# Tuning an antibody Fv against an IS110 family transposase

The target was an IS110 family transposase from Alphaproteobacteria, possibly a single domain of it.

Target sequence: MGEHISFVGLDVHKATIAVCVAEAGRDGEVRFVGEIPNDPVALDRLAARLGRGGRALRFVYEAGPCGYGVYRHLRSRGHECVVVART

Starting Fv, numbered sequentially along each chain: VH: EVQLVESGGGLVQPGGSLRLSCAASGFTFSNYGMHWVRQAPGKGLEWVAYIYASSGTTSYADSVKGRFTISADTSKNTAYLQMNSLRAEDTAVYYCARDGIFEFGGLPGVRGGYFAYWGQGTLVTVSS VL: DIQMTQSPSSLSASVGDRVTITCRASQSDLSWLAWYQQKPGKAPKLLIYSHNKLQSGVPSRFSGSRSGTDFTLTISSLQPEDFATYYCQQYFDYDGTFGQGTKVEIK

In silico complex, binder last:
Amino acid sequence: MGEHISFVGLDVHKATIAVCVAEAGRDGEVRFVGEIPNDPVALDRLAARLGRGGRALRFVYEAGPCGYGVYRHLRSRGHECVVVART
Amino acid sequence: EVQLVESGGGLVQPGGSLRLSCAASGFTFSNYGMHWVRQAPGKGLEWVAYIYASSGTTSYADSVKGRFTISADTSKNTAYLQMNSLRAEDTAVYYCARDGIFEFGGLPGVRGGYFAYWGQGTLVTVSS
Amino acid sequence: DIQMTQSPSSLSASVGDRVTITCRASQSDLSWLAWYQQKPGKAPKLLIYSHNKLQSGVPSRFSGSRSGTDFTLTISSLQPEDFATYYCQQYFDYDGTFGQGTKVEIK
């Protein structure tokens, strides 16, 4: 059985992070999850909640003024995370 | 034009069962989440259940888990709420509602958990 | 669980008044919020989503704002048809939590 993957889009701002999830697969929905504080504890709680049921998470966000703090934290917890260039 | 029409409400004894229907029109049913929200007499609003018909994903409020089942028939553009083991505290007007779609991060078609359209409601009374 | 505290529970105001209604989230984390209007015997009607975005067809006298965990619905100039109960709804993922409502009465 293949791994079930959820793509977690982050819109990172100084104080807050907006969160969207796209489920892998043809019939997967794209949904807004919520907005969390931009801090490591909130990121860990988000990852725990979204990862329930054995889902693999792939985090993605666009590079911006806030830098790589979110990336470094998620990677330190063993999560896949990609920071994409602005186009 | 978006329309939602609930039916199937009525009087039922405690421990009984009832099935509510929500007939939808004016939109592509499978593209949206469908919700049930209830309002006890003189009280506020309480979210009950959710279904996204394309994936079959469902979610329930803790107060109804194990007793209520939401389902959908995309060929009929209809959502259903099967209510079992009914209790007096389940007495309420039951509304069906469709969630919203908006753009997020340049991606169209993102669903939000707010309720853009509502039906007229159907009354469920659970009483001896 | 996130809880919403809505205040006031009721208020009286005159036509033309500026009215504000507040919802406070129980946690500092920030879910998006919607505002609804409900008239007696009718279904709720969406006014505001994403805490500050006006739903199509809703008069521009309605607006929403946010400061930290406090969310505010403002009616800039109250009209006779605005007599109703107003609910906030915080949503996170699939489900949401409603405030207890604010009844607005016209003096």

Every structure and effect on binding described here came from computation, not experiment.

## Arginine in place of heavy Ser54, phenylalanine in place of light Leu30

Neither original residue had assignable contacts, because the starting Fv could not be placed reliably. The double mutation was predicted to boost affinity, and this mutant became the baseline. Heavy Arg54 lay against target Asp27, and light Phe30 against target Ile36 and Leu46. Complementary charge and added hydrophobic contact were both plausible contributors.

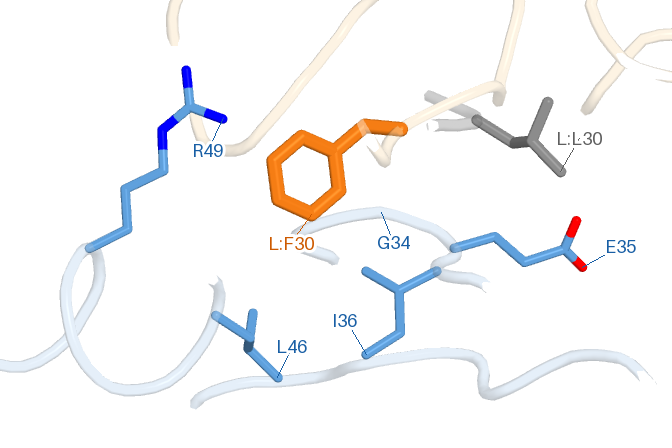
Phenylalanine (orange) in place of light Leu30 (gray, overlaid on the new pose), near target Ile36 and Leu46 (blue). In every panel, a dashed line is a polar contact in that particular model; the text counts only contacts that most of the models share.

## Histidine in place of heavy Arg54, lysine in place of heavy Arg111, arginine in place of light Ser31

Heavy Arg54 touched target Asp27, and light Ser31 hydrogen-bonded to target Glu35. Heavy Arg111 made a salt bridge to target Glu29 and backbone hydrogen bonds to Val30 and Phe32. Once these changes were introduced, the modelled interaction weakened. No dependable pose remained, and with three polar contacts altered, the cause was unclear.

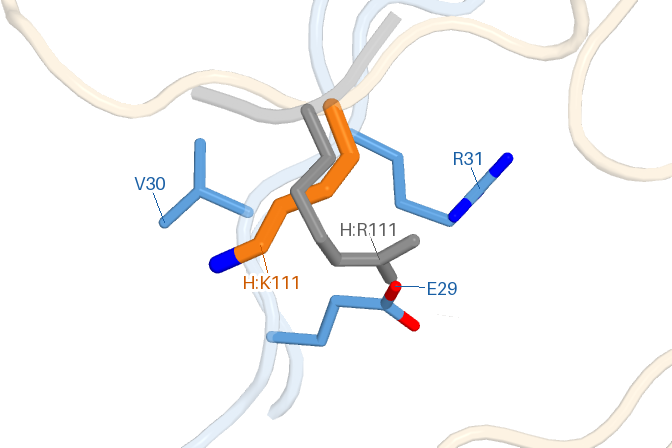
Lysine in place of heavy Arg111, beside target Glu29, Val30 and Arg31.

## Histidine in place of heavy Arg54, tryptophan in place of heavy Phe104, aspartate in place of light Phe30

Heavy Phe104 rested on target Asp11, Ala18, Val19, Cys20 and Phe32; the other two residues held target Asp27 and the Ile36–Leu46 patch. There was reason to expect much weaker binding. The pose became uncertain, perhaps because tryptophan crowded the strands or aspartate put charge against hydrocarbon.

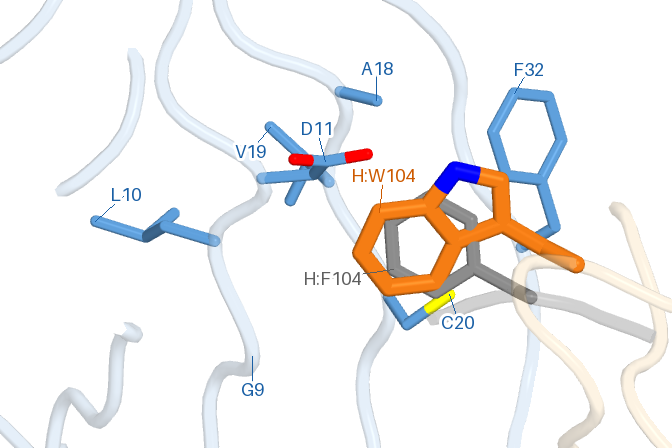
Tryptophan in place of heavy Phe104, by target Asp11, Ala18, Cys20 and Phe32.

## Phenylalanine in place of heavy Arg111, glutamine in place of light Phe30, valine in place of light Tyr94

The outgoing side chains met target Glu29, the Ile36–Leu46 patch and Arg31, respectively. With these changes, predicted affinity fell sharply. The Fv had no settled position, plausibly because it had surrendered a polar partner for Glu29 and two aromatic contacts.

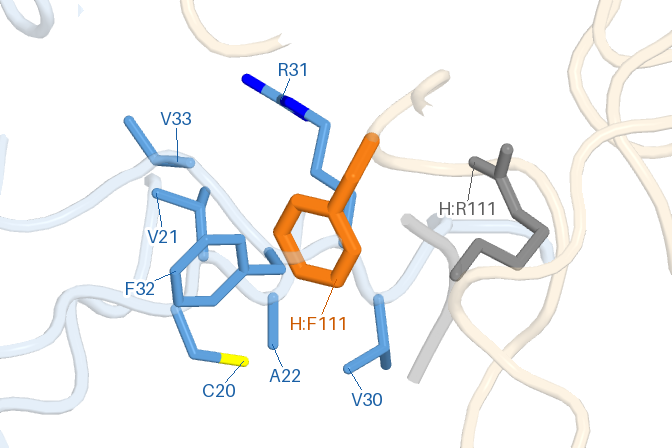
Phenylalanine in place of heavy Arg111, overlaid on the baseline pose near target Val30 and Phe32.

## Tyrosine in place of light Asp29, tryptophan in place of light Phe92

Light Asp29 formed a salt bridge with target Arg45, while light Phe92 touched target Val33 and Arg49. Computed binding suffered. No new contacts could be trusted, but two larger side chains may have fitted poorly beside the target's helix.

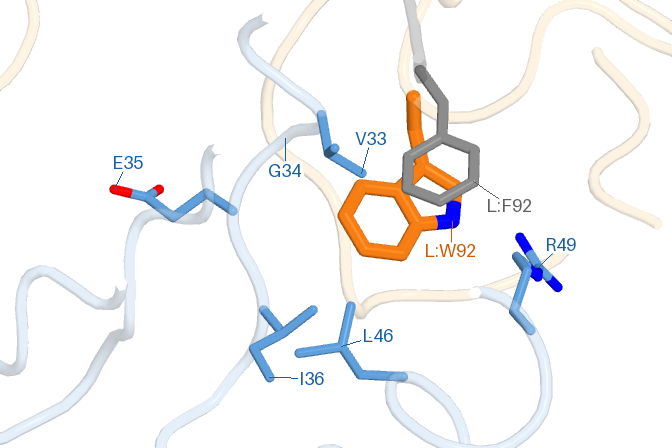
Tryptophan in place of light Phe92, near target Val33 and Arg49.

## Tryptophan in place of heavy Arg111, aspartate in place of light Ser28

Heavy Arg111 paired with target Glu29 and the adjacent backbone; light Ser28 had no lasting contact. The mutation was predicted to compromise affinity severely, and the pose dissolved. I suspected the tryptophan, a bulky ring where backbones had to approach closely, though it was not tested alone.

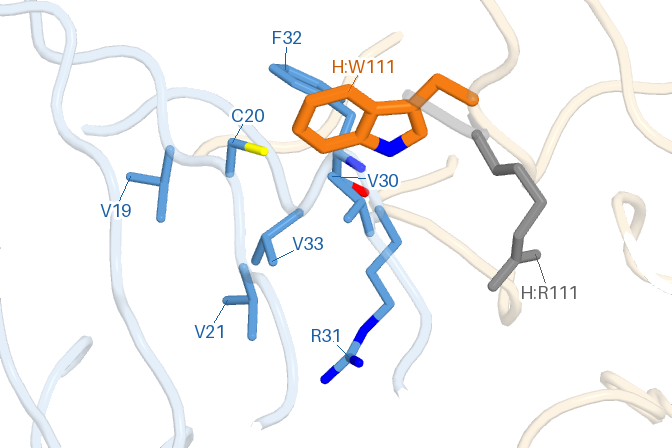
Tryptophan in place of heavy Arg111, overlaid on the baseline pose near target Val30 and Phe32.

## Serine in place of heavy Gly109, asparagine in place of light Asp29

Heavy Gly109 grazed target Val30, and light Asp29 paired with target Arg45. With both changes in, the modelled interaction persisted essentially unaltered, and the baseline stayed. Serine still grazed Val30, while asparagine only brushed Glu35, Pro37 and Arg45. The salt bridge seemed dispensable, at least with a similarly sized replacement.

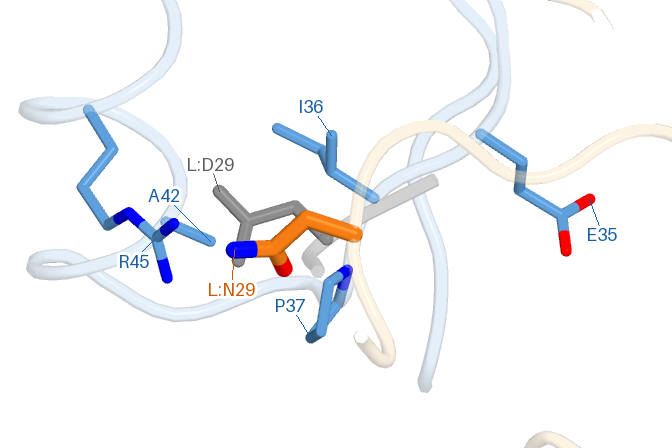
Asparagine in place of light Asp29, near target Glu35, Pro37 and Arg45.

## Leucine in place of heavy Tyr52 and of light Tyr91

The heavy tyrosine leaned on target Glu29, the light one on target Phe32. Binding was expected to be weaker, and the mutant could not be placed with confidence. Leucine probably failed to reproduce a ring's flat contact at one or both sites.

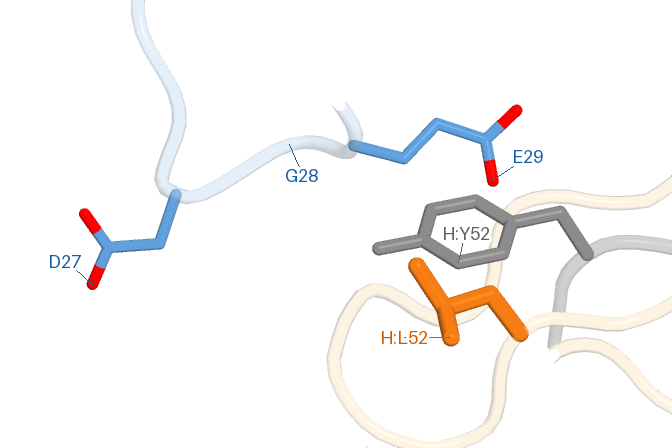
Leucine in place of heavy Tyr52, beside target Asp27, Gly28 and Glu29.

## Tyrosine in place of heavy Val110, glutamate in place of heavy Arg111, leucine in place of light Tyr91

Heavy Val110 nestled against target Cys20, Val30, Arg31 and Phe32. Heavy Arg111 engaged Glu29 and the nearby backbone, and light Tyr91 touched Phe32. Predicted affinity decreased steeply. No credible pose survived; repulsion from Glu29 and crowding at the valine's site were both possible.

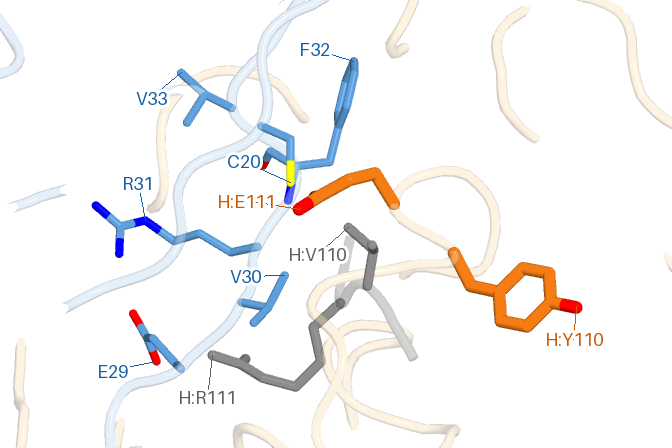
Tyrosine and glutamate in place of heavy Val110 and Arg111, overlaid on the baseline pose near target Glu29 to Phe32.

## Lysine in place of heavy Ser55, leucine in place of light Trp32

Heavy Ser55 skimmed target Asp27, and light Trp32 covered target Phe32 and Glu35. Modelled binding suffered, and the placement became doubtful. Any attraction between lysine and Asp27 was apparently insufficient, and leucine may have been the wrong shape for the strand.

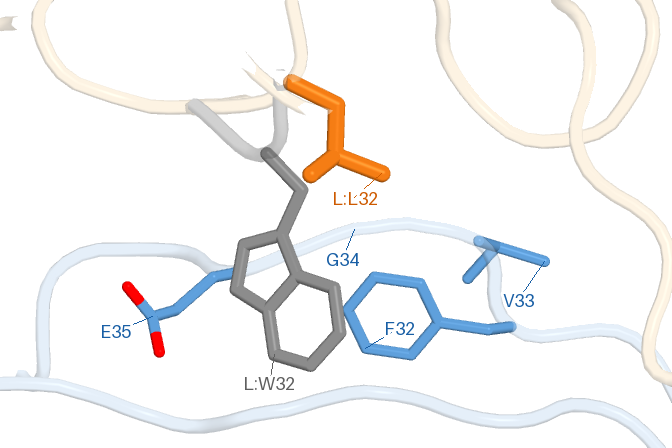
Leucine in place of light Trp32, near target Phe32 and Glu35.

## Tyrosine in place of heavy Ser55, phenylalanine in place of heavy Val110

The serine just reached target Asp27, while the valine sat among target Cys20 and Val30 to Phe32. The mutation compromised predicted affinity and left no reliable pose. A second aromatic at heavy 110 had now accompanied a loss, suggesting limited room.

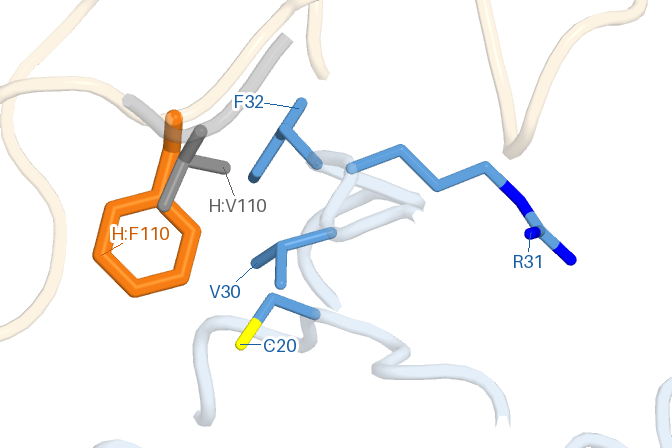
Phenylalanine in place of heavy Val110, by target Cys20, Val30 and Phe32.

## Glutamate in place of heavy Ser55, leucine in place of light Trp32

Again the serine bordered target Asp27, and the tryptophan lay on target Phe32 and Glu35. The computed interaction weakened greatly, without a defined pose. The loss exceeded that with lysine and the same leucine, consistent with the acidic target loop repelling glutamate.

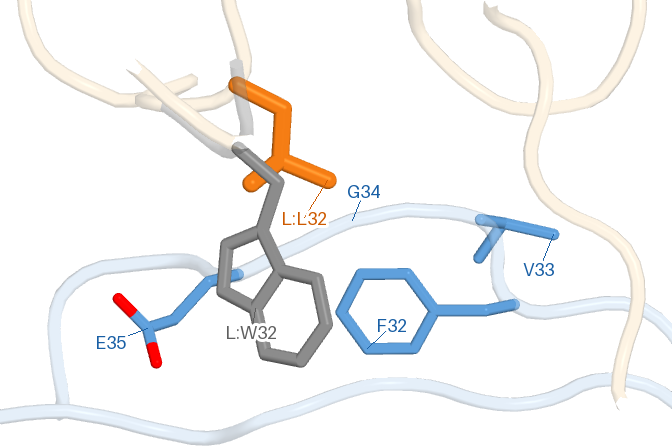
Leucine in place of light Trp32, alongside target Phe32 to Glu35.

## Threonine in place of heavy Ser55, glutamine in place of light Asp29, tyrosine in place of light Phe92

The original residues contacted target Asp27 lightly, Arg45 ionically, and Val33 and Arg49 by packing, respectively. Binding was expected to be far weaker. The pose was unresolved, and the earlier contacts did not explain so large a loss from such modest changes.

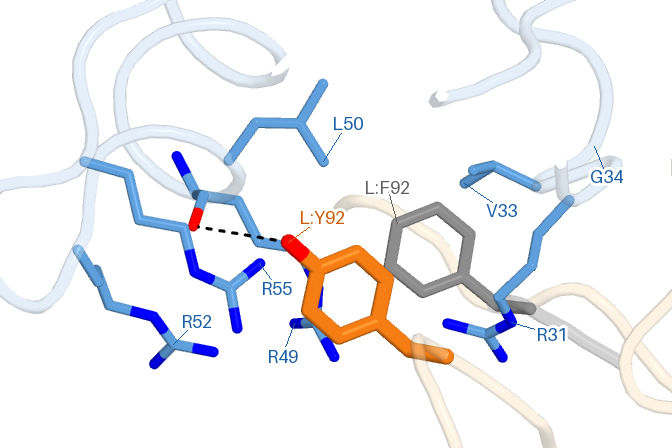
Tyrosine in place of light Phe92, near target Val33 and Arg49.

## Leucine in place of heavy Tyr52 and of heavy Phe104

The tyrosine touched target Glu29, and the phenylalanine spanned target Asp11, Ala18 to Cys20 and Phe32. Predicted affinity dropped heavily, and the Fv lost its footing. Both larger and smaller replacements at heavy 104 had now accompanied losses, hinting that phenylalanine fitted closely.

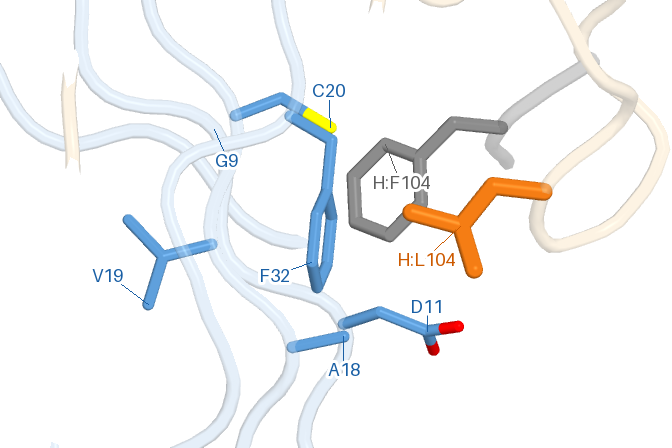
Leucine in place of heavy Phe104, by target Asp11, Ala18 and Cys20.

## Glycine in place of heavy Asp99, tyrosine in place of heavy Phe102, threonine in place of heavy Arg111

Heavy Asp99 had no persistent contact, heavy Phe102 touched target Phe32, and heavy Arg111 held its salt bridge and backbone bonds. Predicted binding improved, and all three changes entered the baseline.

Heavy Thr111 hydrogen-bonded to target Glu29 and kept the backbone bonds to Val30 and Phe32. Heavy Tyr102 stayed on Phe32, and heavy Gly99 made no contact. The pose shifted: heavy Gly33 gained a backbone hydrogen bond to Glu29, heavy Tyr52 reached Gly28 and heavy Phe104 reached Gly9, while heavy Phe104 and light Trp32 left Phe32. Threonine's compact, strand-favoring shape may have helped, though the credit could not be divided.

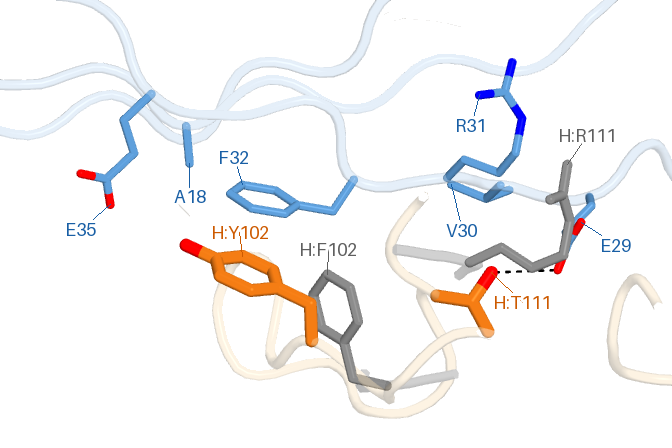
Threonine and tyrosine in place of heavy Arg111 and Phe102, near target Glu29, Val30 and Phe32.

## Asparagine in place of light Ser28, phenylalanine in place of light Asp29

Light Ser28 stayed clear of the target, and light Asp29 paired with target Arg45. The mutation was predicted to compromise affinity badly, leaving no trustworthy pose. Since asparagine had been tolerated at light 29, bulk seemed a likelier problem than lost charge.

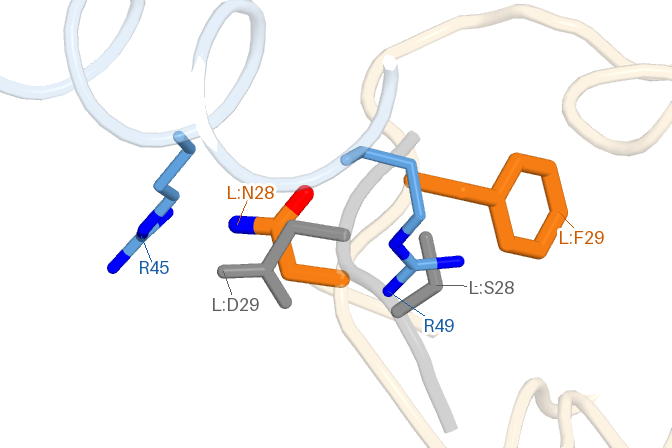
Asparagine and phenylalanine in place of light Ser28 and Asp29, near target Arg45 and Arg49.

## Glutamate in place of light Ser28, proline in place of light Trp32

Light Ser28 still had no steady partner; light Trp32 now lay on target Val33, Gly34 and Leu46. Once these changes were introduced, the modelled interaction strengthened, making this the baseline.

The glutamate found no partner, while the proline packed against target Phe32, Val33 and Gly34. Light Phe30 traded Leu46 for Pro37, heavy Tyr114 left Phe32, and light Tyr91 left Val33. Proline may have shaped the loop in a way leucine could not, though glutamate might also have contributed.

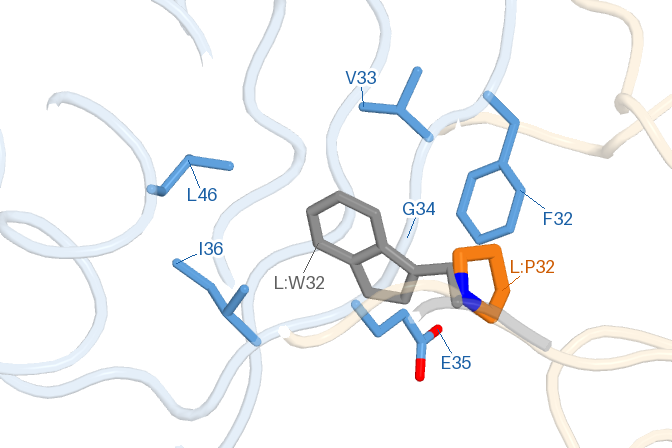
Proline in place of light Trp32, against target Phe32, Val33 and Gly34.

## Serine in place of heavy Gly106, tyrosine in place of light Gly96

Neither glycine touched the target consistently. There was reason to expect stronger binding, and both changes were kept. Heavy Ser106 hydrogen-bonded to target Glu62, and light Tyr96 to target Arg31. These bonds presumably outweighed heavy Ser55 leaving Asp27 and light Phe92 leaving Val33.

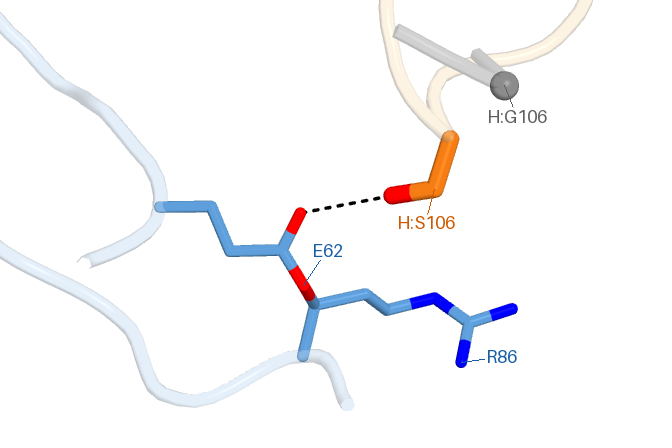
Serine in place of heavy Gly106, near target Glu62 and Arg86.

## What the target wanted

That last mutant was the best overall, predicted to bind far better than the start, with a moderately confident interface.

Final Fv: VH: EVQLVESGGGLVQPGGSLRLSCAASGFTFSNYGMHWVRQAPGKGLEWVAYIYARSGTTSYADSVKGRFTISADTSKNTAYLQMNSLRAEDTAVYYCARGGIYEFGSLPGVTGGYFAYWGQGTLVTVSS VL: DIQMTQSPSSLSASVGDRVTITCRASQEDFSPLAWYQQKPGKAPKLLIYSHNKLQSGVPSRFSGSRSGTDFTLTISSLQPEDFATYYCQQYFDYDYTFGQGTKVEIK

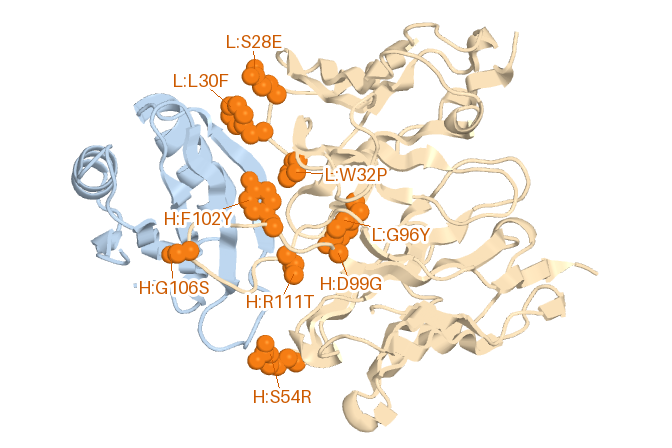
The final complex, with the target pale blue, the Fv pale orange and changed side chains as orange spheres.

The predictions favored backbone pairing with target Val30 and Phe32 through a small, polar heavy Thr111, beside a compact Val110. They favored phenylalanine at heavy 104, lying across target Gly9 to Asp11 and Ala18 to Cys20, and at light 30, against Ile36 and Pro37. Light Pro32 and heavy Tyr102 flanked target Phe32.

Around this core, the models favored complementary side chains: heavy Arg54 by target Asp27, heavy Tyr50 and Tyr52 at Glu29, heavy Ser106 at Glu62, and light Lys53 at Glu35. Light Tyr94 and Tyr96 met Arg31, and light Asp29, now paired with Arg49, shared that residue with light Ser31 and Phe92.

The predictions disfavored aromatics at heavy 110, heavy 111 and light 29, acids facing target Asp27 or Glu29, and leucine replacing interface aromatics. Because changes always came in groups, these preferences remained inferences.